An aspartate on one strand of a bacterial nucleotidyltransferase, the target here, stands out against the largely hydrophobic helix nearby. The starting design, an 88-residue minibinder, meets the aspartate with a loop and lays its first two helices against the target helix.

Target: MKRQEVLHTLVQHRHELAEMKVRSLAIFGSVARDEAVASSDVDVLVEFDEQAQVGLFHLIGVKQYLENLLHCTVDLGTPDTLREPIRTQALKESIRVA

Starting binder: SKEDEILIKKTKYALYVFQTTSEENAIIYFLLFMEALPEIKKVLVKENRKLYLKVLKALYKLAKKYADEYIEFAEAKKKLEKEIKEYQ

Co-folded model of the target and the binder:
């Protein structure tokens, strides 16, 4: 899926994402660099509202929502658990939707 | 019960996600899975012990990988070893 298609779709649905306690969303990796191939996942970092108590099944629910929305596999993670040097690289190339 | 069936289906999918996500993202799924284990255990030990054991073994694999780097993973590794022995 092309970078601009992903960004447009996510921006269109930002209100629904906020209802799921998503404070911000960013894409990174091959889609963000516009280097994706047909088999590429969409790499997404999510930050939740500071007071949200997000469990396993809530995170999985956001992943499933995004996969249904984008019609492709989404590899969903959070920036606070990324390790260096990958964290810096992902945040540098990330494109925020919110 | 219906709620039990839903939890089993969600757990199967969560295990799939945990096993197929990138190594970078596996840590958040590990942490949340460990938090969910007591809830999962209450149902799966009775209703799908084989799936419970699969979850434990998948978490153990990652816990072993990071146990020398992080105390939380070393603690989880010990807890998971005990639990696997109990139910295998």
């Amino acid at each position: 899926m092309k970078r601009q298609e992903v960004l447009h779709t996510l921006v269109q649905h930002r209100h629904e994402l906020a209802e799921m306690k998503v404070r911000s969303l960013a894409i990174f990796g091959s889609v963000a660099r516009d280097e994706a191939v047909a088999s590429s996942d969409v790499d997404v970092l999510v930050e939740f509202d500071e007071q949200a108590q997000v469990g396993l099944f809530h995170l999985i629910g956001v992943k499933q929502y995004l996969e249904n929305l984008l019609h492709c596999t989404v590899d969903l993670g959070t920036p606070d658990t990324l390790r260096e040097p990958i964290r810096t690289q992902a945040l540098k190339e990330s494109i925020r939707v919110a | 019960s219906k709620e039990d069936e839903i939890l089993i289906k969600k757990t199967k999918y969560a295990l799939y996600v945990f096993q197929t996500t990138s190594e970078e993202n596996a840590i958040i799924y590990f942490l949340l899975f460990m938090e969910a284990l007591p809830e999962i255990k209450k149902v799966l030990v009775k209703e799908n012990r084989k799936l419970y054991l699969k979850v434990l073994k998948a978490l153990y694999k990652l816990a072993k990988k990071y146990a020398d780097e992080y105390i939380e993973f070393a603690e989880a590794k010990k807890k998971l070893e005990k639990e696997i022995k109990e139910y295998q």

Every structure and effect on binding below is a computed estimate, presumably reasonable but never measured. Each step makes substitutions in the parent, the best binder so far.

## Step 1: position 32

Changing leucine 32 to arginine is predicted to be harmless, though no gain, and the parent stays. In the second helix, Leu32 rests against target Gly55, Leu56 and Leu59. Arginine gives up Leu59 but forms a hydrogen bond to the backbone of target Val54, and the two changes may offset each other.

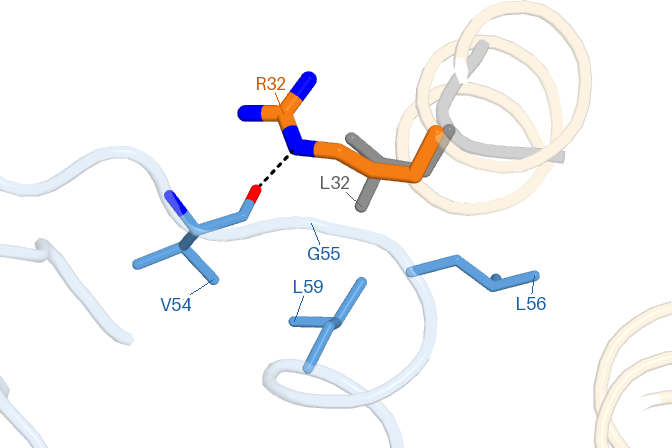
Leucine 32 to arginine, with the old side chain gray, the new one orange, and target Val54, Gly55, Leu56 and Leu59 blue. These views use one predicted model apiece and draw its polar contacts as dashes; the text counts only contacts that most of the models share.

## Step 2: position 17

With valine 17 to glutamine, predicted affinity decreases sharply. Val17, in the first helix, touches target Ile60 and Lys63. Glutamine hydrogen-bonds to the lysine but leaves the isoleucine, which suggests that a polar bond is a poor replacement for hydrophobic packing here.

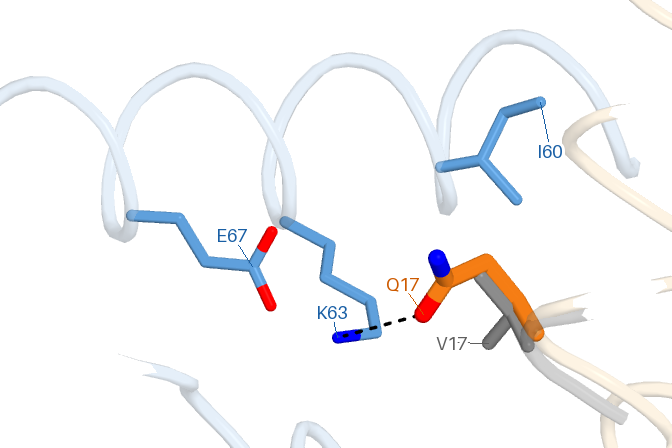
Valine 17 to glutamine, beside target Ile60, Lys63 and Glu67.

## Step 3: position 54

Lysine 54 to arginine leaves predicted affinity about level and is not kept. Neither side chain makes a lasting contact with the target from this spot in the third helix. Contacts elsewhere with target Thr81, Arg83 and Ile86 lapse at no evident cost.

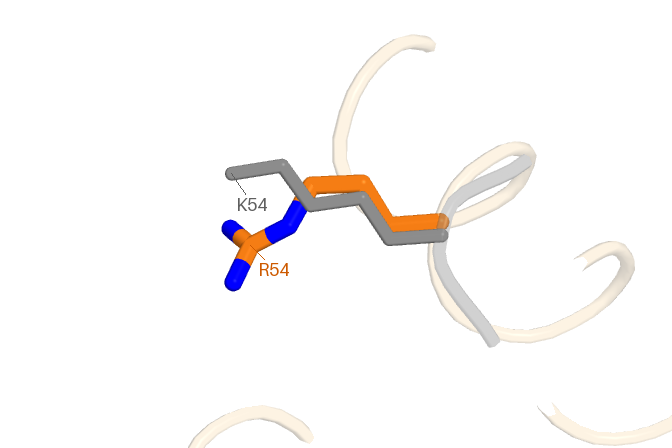
Lysine 54 to arginine, with no target residue near enough to draw.

## Step 4: positions 14 and 17

Alanine 14 to isoleucine, with valine 17 to threonine, makes the modelled interaction much weaker. Ile14 reaches beyond target Leu56 to Phe57 and Ile60, and Thr17 keeps valine's partners, but other contacts go, including that of binder Ile28 with target Leu59. Added bulk may displace the binder, or the hydroxyl may suit its hydrophobic neighbour poorly; the effects cannot be separated.

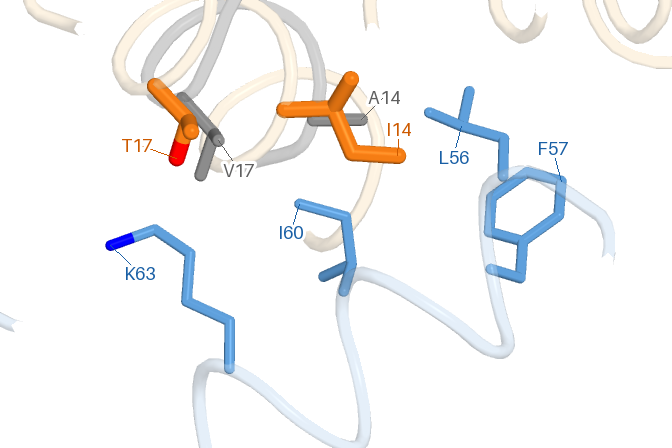
Alanine 14 to isoleucine and valine 17 to threonine, with target Leu56, Phe57, Ile60 and Lys63.

## Step 5: position 25

Asparagine 25 to phenylalanine increases predicted affinity, and this variant becomes the parent. Asn25, in the loop, hydrogen-bonds to target Asp75 and touches Gly77. The ring spreads across target Phe28, Asp43, Asp75, Leu76, Gly77 and Leu82. Covering this partly hydrophobic surface apparently outweighs the loss of hydrogen bonds to Asp75 from binder Asn25, Thr21 and Ser22.

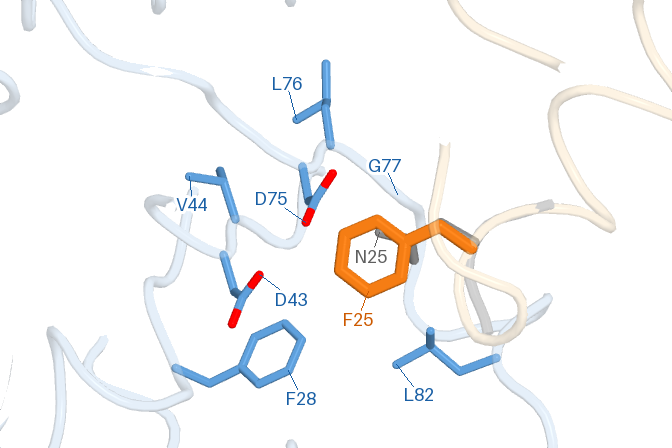
Asparagine 25 to phenylalanine, among target Phe28, Asp43, Asp75, Leu76 and Leu82.

## Step 6: positions 25 and 81

Phenylalanine 25 to asparagine, paired with glutamate 81 to lysine, is predicted to be harmful. The loop regains its hydrogen bonds to target Asp75 and loses the ring's broad packing. Binder position 81, in the fourth helix, has no stable target contact in either form, so the reversal of step 5 is the likely cause.

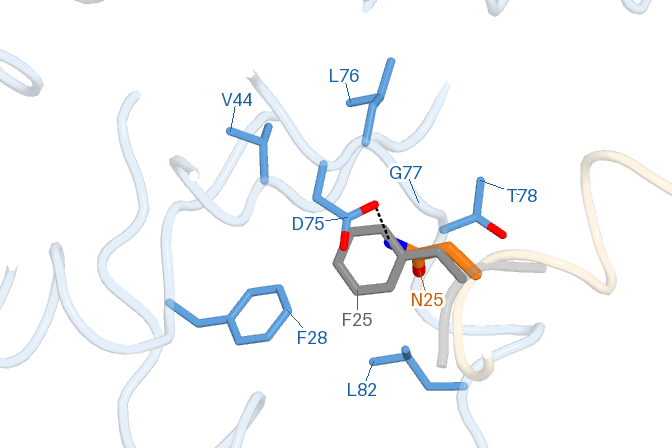
Phenylalanine 25 to asparagine, with target Phe28, Asp75, Gly77 and Leu82.

## Step 7: positions 23 and 24

Glutamate 23 to leucine and glutamate 24 to alanine together decrease predicted affinity greatly. In the parent's loop, Glu23 forms a salt bridge with target Arg83, and Glu24 leans on target Ile86. Losing either could matter, but the variant cannot be placed reliably on the target, so its contacts are unknown.

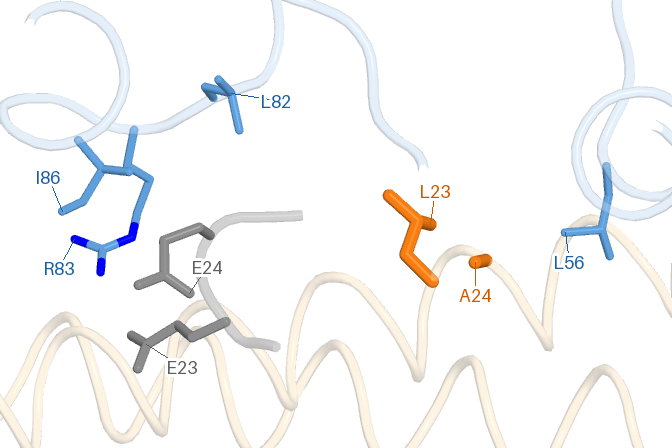
Glutamate 23 to leucine and glutamate 24 to alanine, overlaid on the parent's pose near target Leu82, Arg83 and Ile86.

## Step 8: position 24

After glutamate 24 to tyrosine, the modelled interaction is about as strong as before, and the parent stands. Tyrosine adds target Phe28 and Leu82 to the Ile86 contact, and binder Thr21 and Ser22 bond to target Asp75 again, while binder Tyr13 loses its bond to target Glu67. The contacts do not explain why these additions bring no gain.

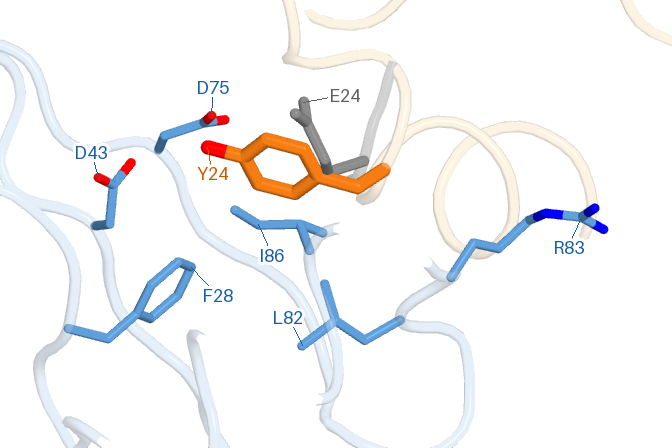
Glutamate 24 to tyrosine, facing target Phe28, Leu82 and Ile86.

## Step 9: positions 24 and 28

Glutamate 24 to glutamine, with isoleucine 28 to leucine, is predicted to be helpful, and both carry forward. Gln24 lies against target Phe28, Leu82 and Ile86 and hydrogen-bonds to Asp43 and Asp75. Its neutral amide can donate hydrogen bonds to carboxylates that would repel glutamate. In the second helix, Leu28 keeps target Leu59 and Thr81 and adds Gly77. This step alone cannot divide the credit.

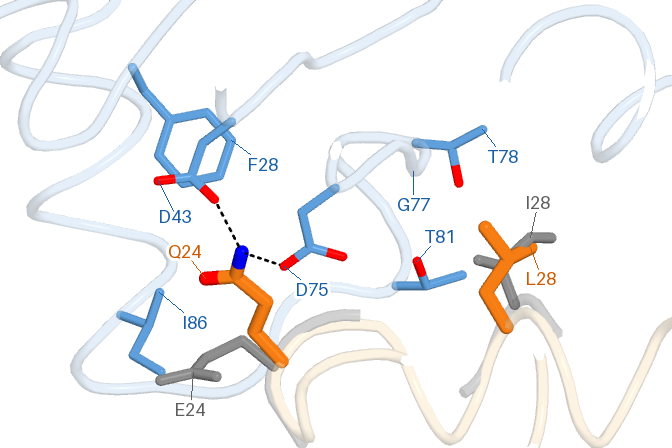
Glutamate 24 to glutamine and isoleucine 28 to leucine, with target Phe28, Asp43, Asp75, Gly77 and Thr81.

## Step 10: position 13

Tyrosine 13 to arginine weakens the modelled interaction severely. From the first helix, Tyr13 covers target Ile60 and Gln64 and hydrogen-bonds to Glu67. Arginine finds no steady partner in this variant, perhaps because its flexible chain settles less readily than a ring, and binder Gln24 loses touch with target Leu82.

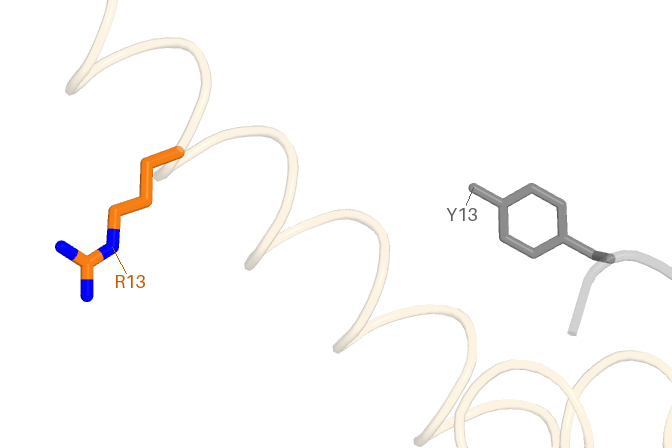
Tyrosine 13 to arginine, with the parent overlaid on the new pose and no target residue near enough to draw.

## Step 11: position 25

Changing phenylalanine 25 to lysine brings a large decrease in predicted affinity. Lysine forms salt bridges with target Asp43 and Asp75 but abandons Leu45, Leu76, Gly77 and Leu82, and binder Ser22 and Gln24 lose hydrogen bonds to the aspartates. Matching the charge seems to be worth less here than covering the hydrophobic surface.

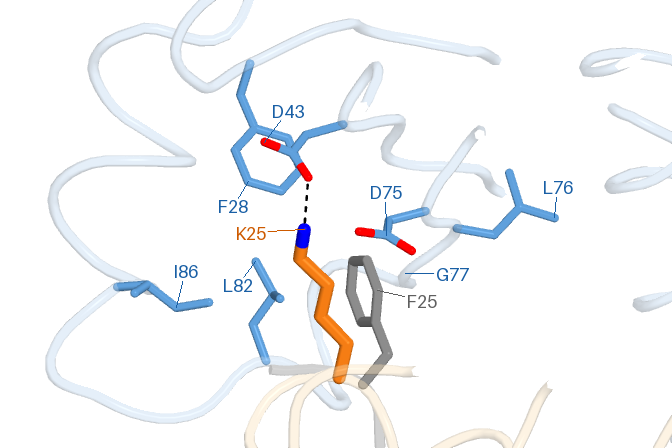
Phenylalanine 25 to lysine, near target Phe28, Asp43, Asp75 and Leu82.

## Step 12: positions 7 and 29

Leucine 7 to isoleucine, with tyrosine 29 to glycine, is predicted to be very harmful. Leu7 sits against target Phe57, which isoleucine only grazes. Tyr29, in the second helix, contacts target Leu59 and hydrogen-bonds to the Leu76 backbone, whereas glycine merely brushes target Leu56. Binder Gln24 also loses its bonds to the aspartates. Glycine probably leaves a gap and loosens the helix, though neither substitution is tested alone.

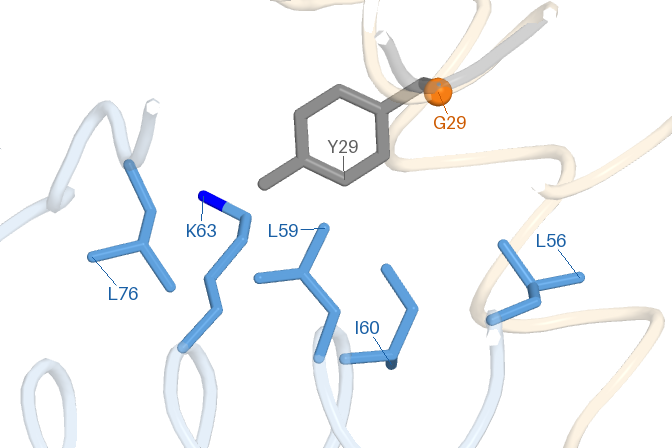
Tyrosine 29 to glycine, with target Leu56, Leu59, Ile60 and Leu76.

## Step 13: positions 28 and 66

With leucine 28 to glutamine and tyrosine 66 to lysine, predicted affinity decreases steeply. The parent's Leu28 fits against target Leu59, Gly77 and Thr81, and its Tyr66, in the third helix, touches and hydrogen-bonds to target Arg83. No dependable pose emerges for the variant, so a buried amide and repulsion between lysine and arginine remain only possible causes.

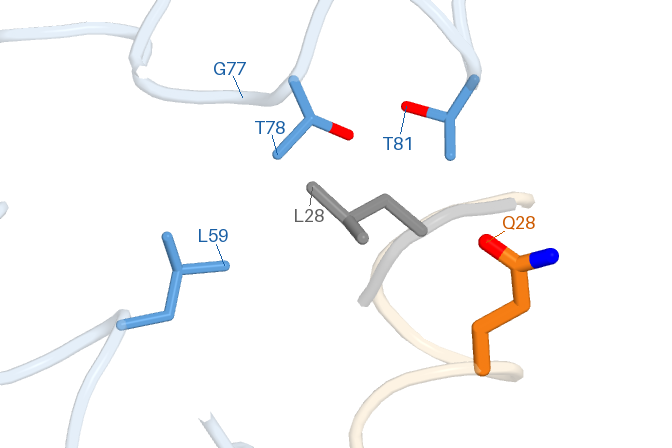
Leucine 28 to glutamine, overlaid on the parent's pose by target Leu59, Gly77, Thr78 and Thr81.

## Step 14: positions 33 and 70

Phenylalanine 33 to valine and tyrosine 70 to phenylalanine leave the modelled interaction far weaker. Binder Phe33 presses on target Leu56 from the second helix, while Tyr70, in a later loop, just reaches target Arg83. The variant's placement is uncertain, and the loss could stem from the missing ring, the missing hydroxyl or both.

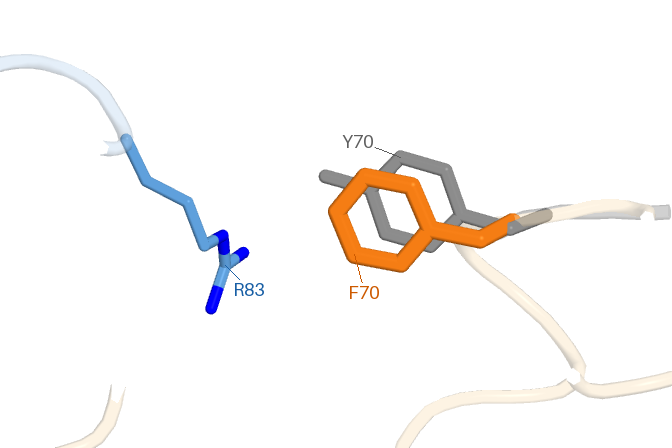
Tyrosine 70 to phenylalanine, overlaid on the parent's pose beside target Arg83.

## Step 15: positions 13 and 21

Tyrosine 13 to arginine, combined with threonine 21 to isoleucine, makes the modelled interaction stronger, and both enter the parent. Arg13 now keeps tyrosine's packing on target Ile60 and Gln64, and hydrogen-bonds to Gln64 instead of Glu67. Ile21 trades threonine's hydrogen bond to target Asp75 for packing, and the backbone of binder Ser22 gains a bond to that aspartate. Only Ile21 distinguishes this variant from that of step 10, so it may seat the loop in a way that lets arginine engage. Its effect alongside Tyr13 is untested.

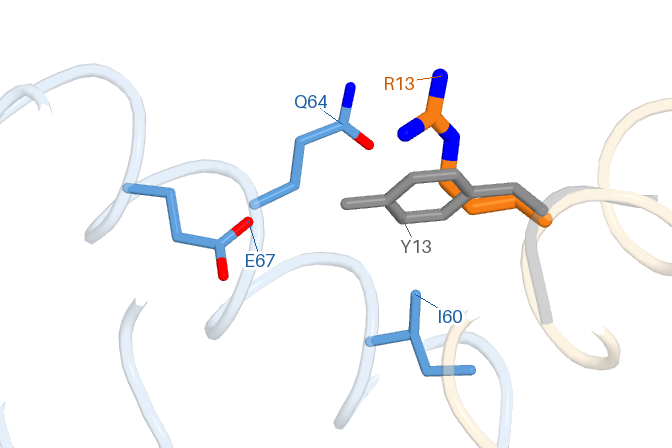
Tyrosine 13 to arginine, with target Ile60, Gln64 and Glu67.

## Step 16: positions 24 and 25

Glutamine 24 to glutamate, with phenylalanine 25 to asparagine, decreases predicted affinity. Glu24 retains only target Ile86, and Asn25 only a hydrogen bond to target Asp75, which loses its bond to the binder's Ser22 backbone. The reduced reach of the loop probably accounts for the result, in line with steps 5 and 9.

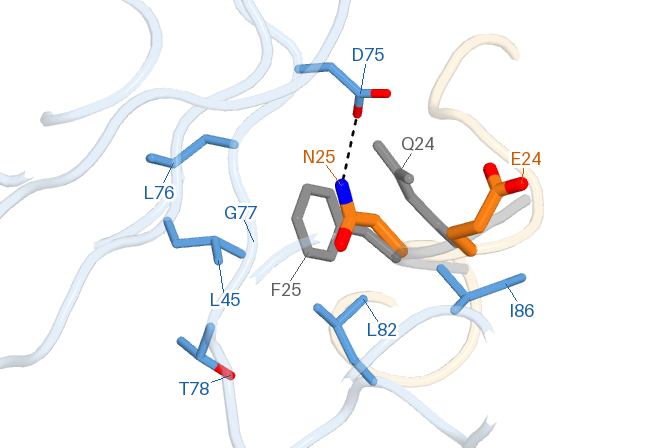
Glutamine 24 to glutamate and phenylalanine 25 to asparagine, with target Leu45, Asp75, Leu82 and Ile86.

## Step 17: position 24

Glutamine 24 to glutamate alone is predicted to be highly harmful. The variant has no trustworthy pose, but it replaces the amide bonded to target Asp43 and Asp75 with a carboxylate that they plausibly repel. Context evidently matters, since earlier parents accommodate Glu24, and the contacts do not explain why the double substitution in step 16 costs less.

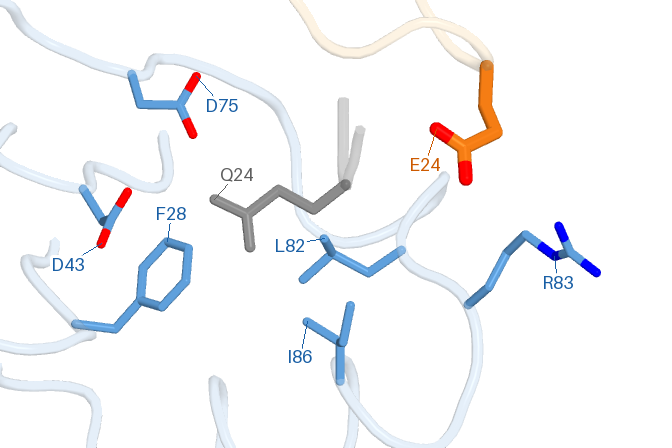
Glutamine 24 to glutamate, overlaid on the parent's pose near target Phe28, Asp43, Asp75 and Ile86.

## Step 18: positions 27 and 33

After isoleucine 27 to tryptophan and phenylalanine 33 to tyrosine, the modelled interaction gets much weaker. These second-helix positions keep their respective target partners, Arg83 and Leu56. However, binder Arg13, Ala14 and Ile21 lose their packing on target Ile60, Leu56 and Asp75, suggesting that one or both larger side chains shift the binder.

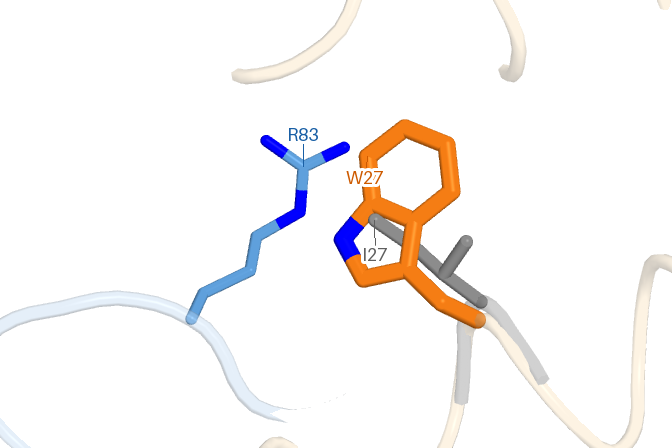
Isoleucine 27 to tryptophan, next to target Arg83.

## The resulting design and the site's preferences

The best design is that of step 15, with a predicted affinity far above that of the starting binder and a confidently modelled interface. It carries Arg13, Ile21, Gln24, Phe25 and Leu28.

Final binder: SKEDEILIKKTKRALYVFQTISEQFAILYFLLFMEALPEIKKVLVKENRKLYLKVLKALYKLAKKYADEYIEFAEAKKKLEKEIKEYQ

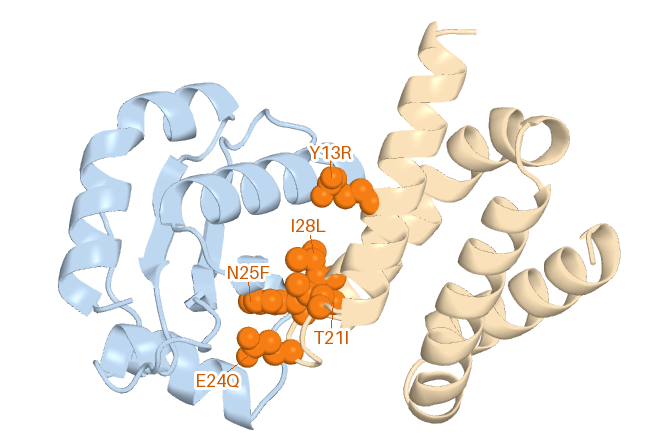
The whole final complex, with the target pale blue, the binder pale orange and the side chains that differ from the start as orange spheres.

In the binder's loop, the predictions favor an aromatic ring at 25, covering target Phe28, Leu45, Leu76 and Leu82, and a neutral amide at 24 that bonds to target Asp43 and Asp75. Binder Ile21 and Ser22 complete the contacts around Asp75, and arginine at 13 is favored only together with Ile21.

Along the target helix from Leu56 to Ile60, the favored binder offers closely fitted, mostly hydrophobic side chains: alanine at 14, valine at 17, leucine at 7 and 28, and rings at 29 and 33. Of these, only position 17 is tested alone. Position 32 accepts leucine or arginine, and binder Glu69 and Tyr70 supply polar partners for target Arg83.

The predictions argue against a negative charge at 24, lysine or asparagine at 25, and glutamine at 17. Less certainly, they disfavor removing the rings at 29 and 33, making 28 polar, or adding bulk at 14 and 27. At this site, a new hydrogen bond or salt bridge is seldom predicted to repay the hydrophobic packing given up for it.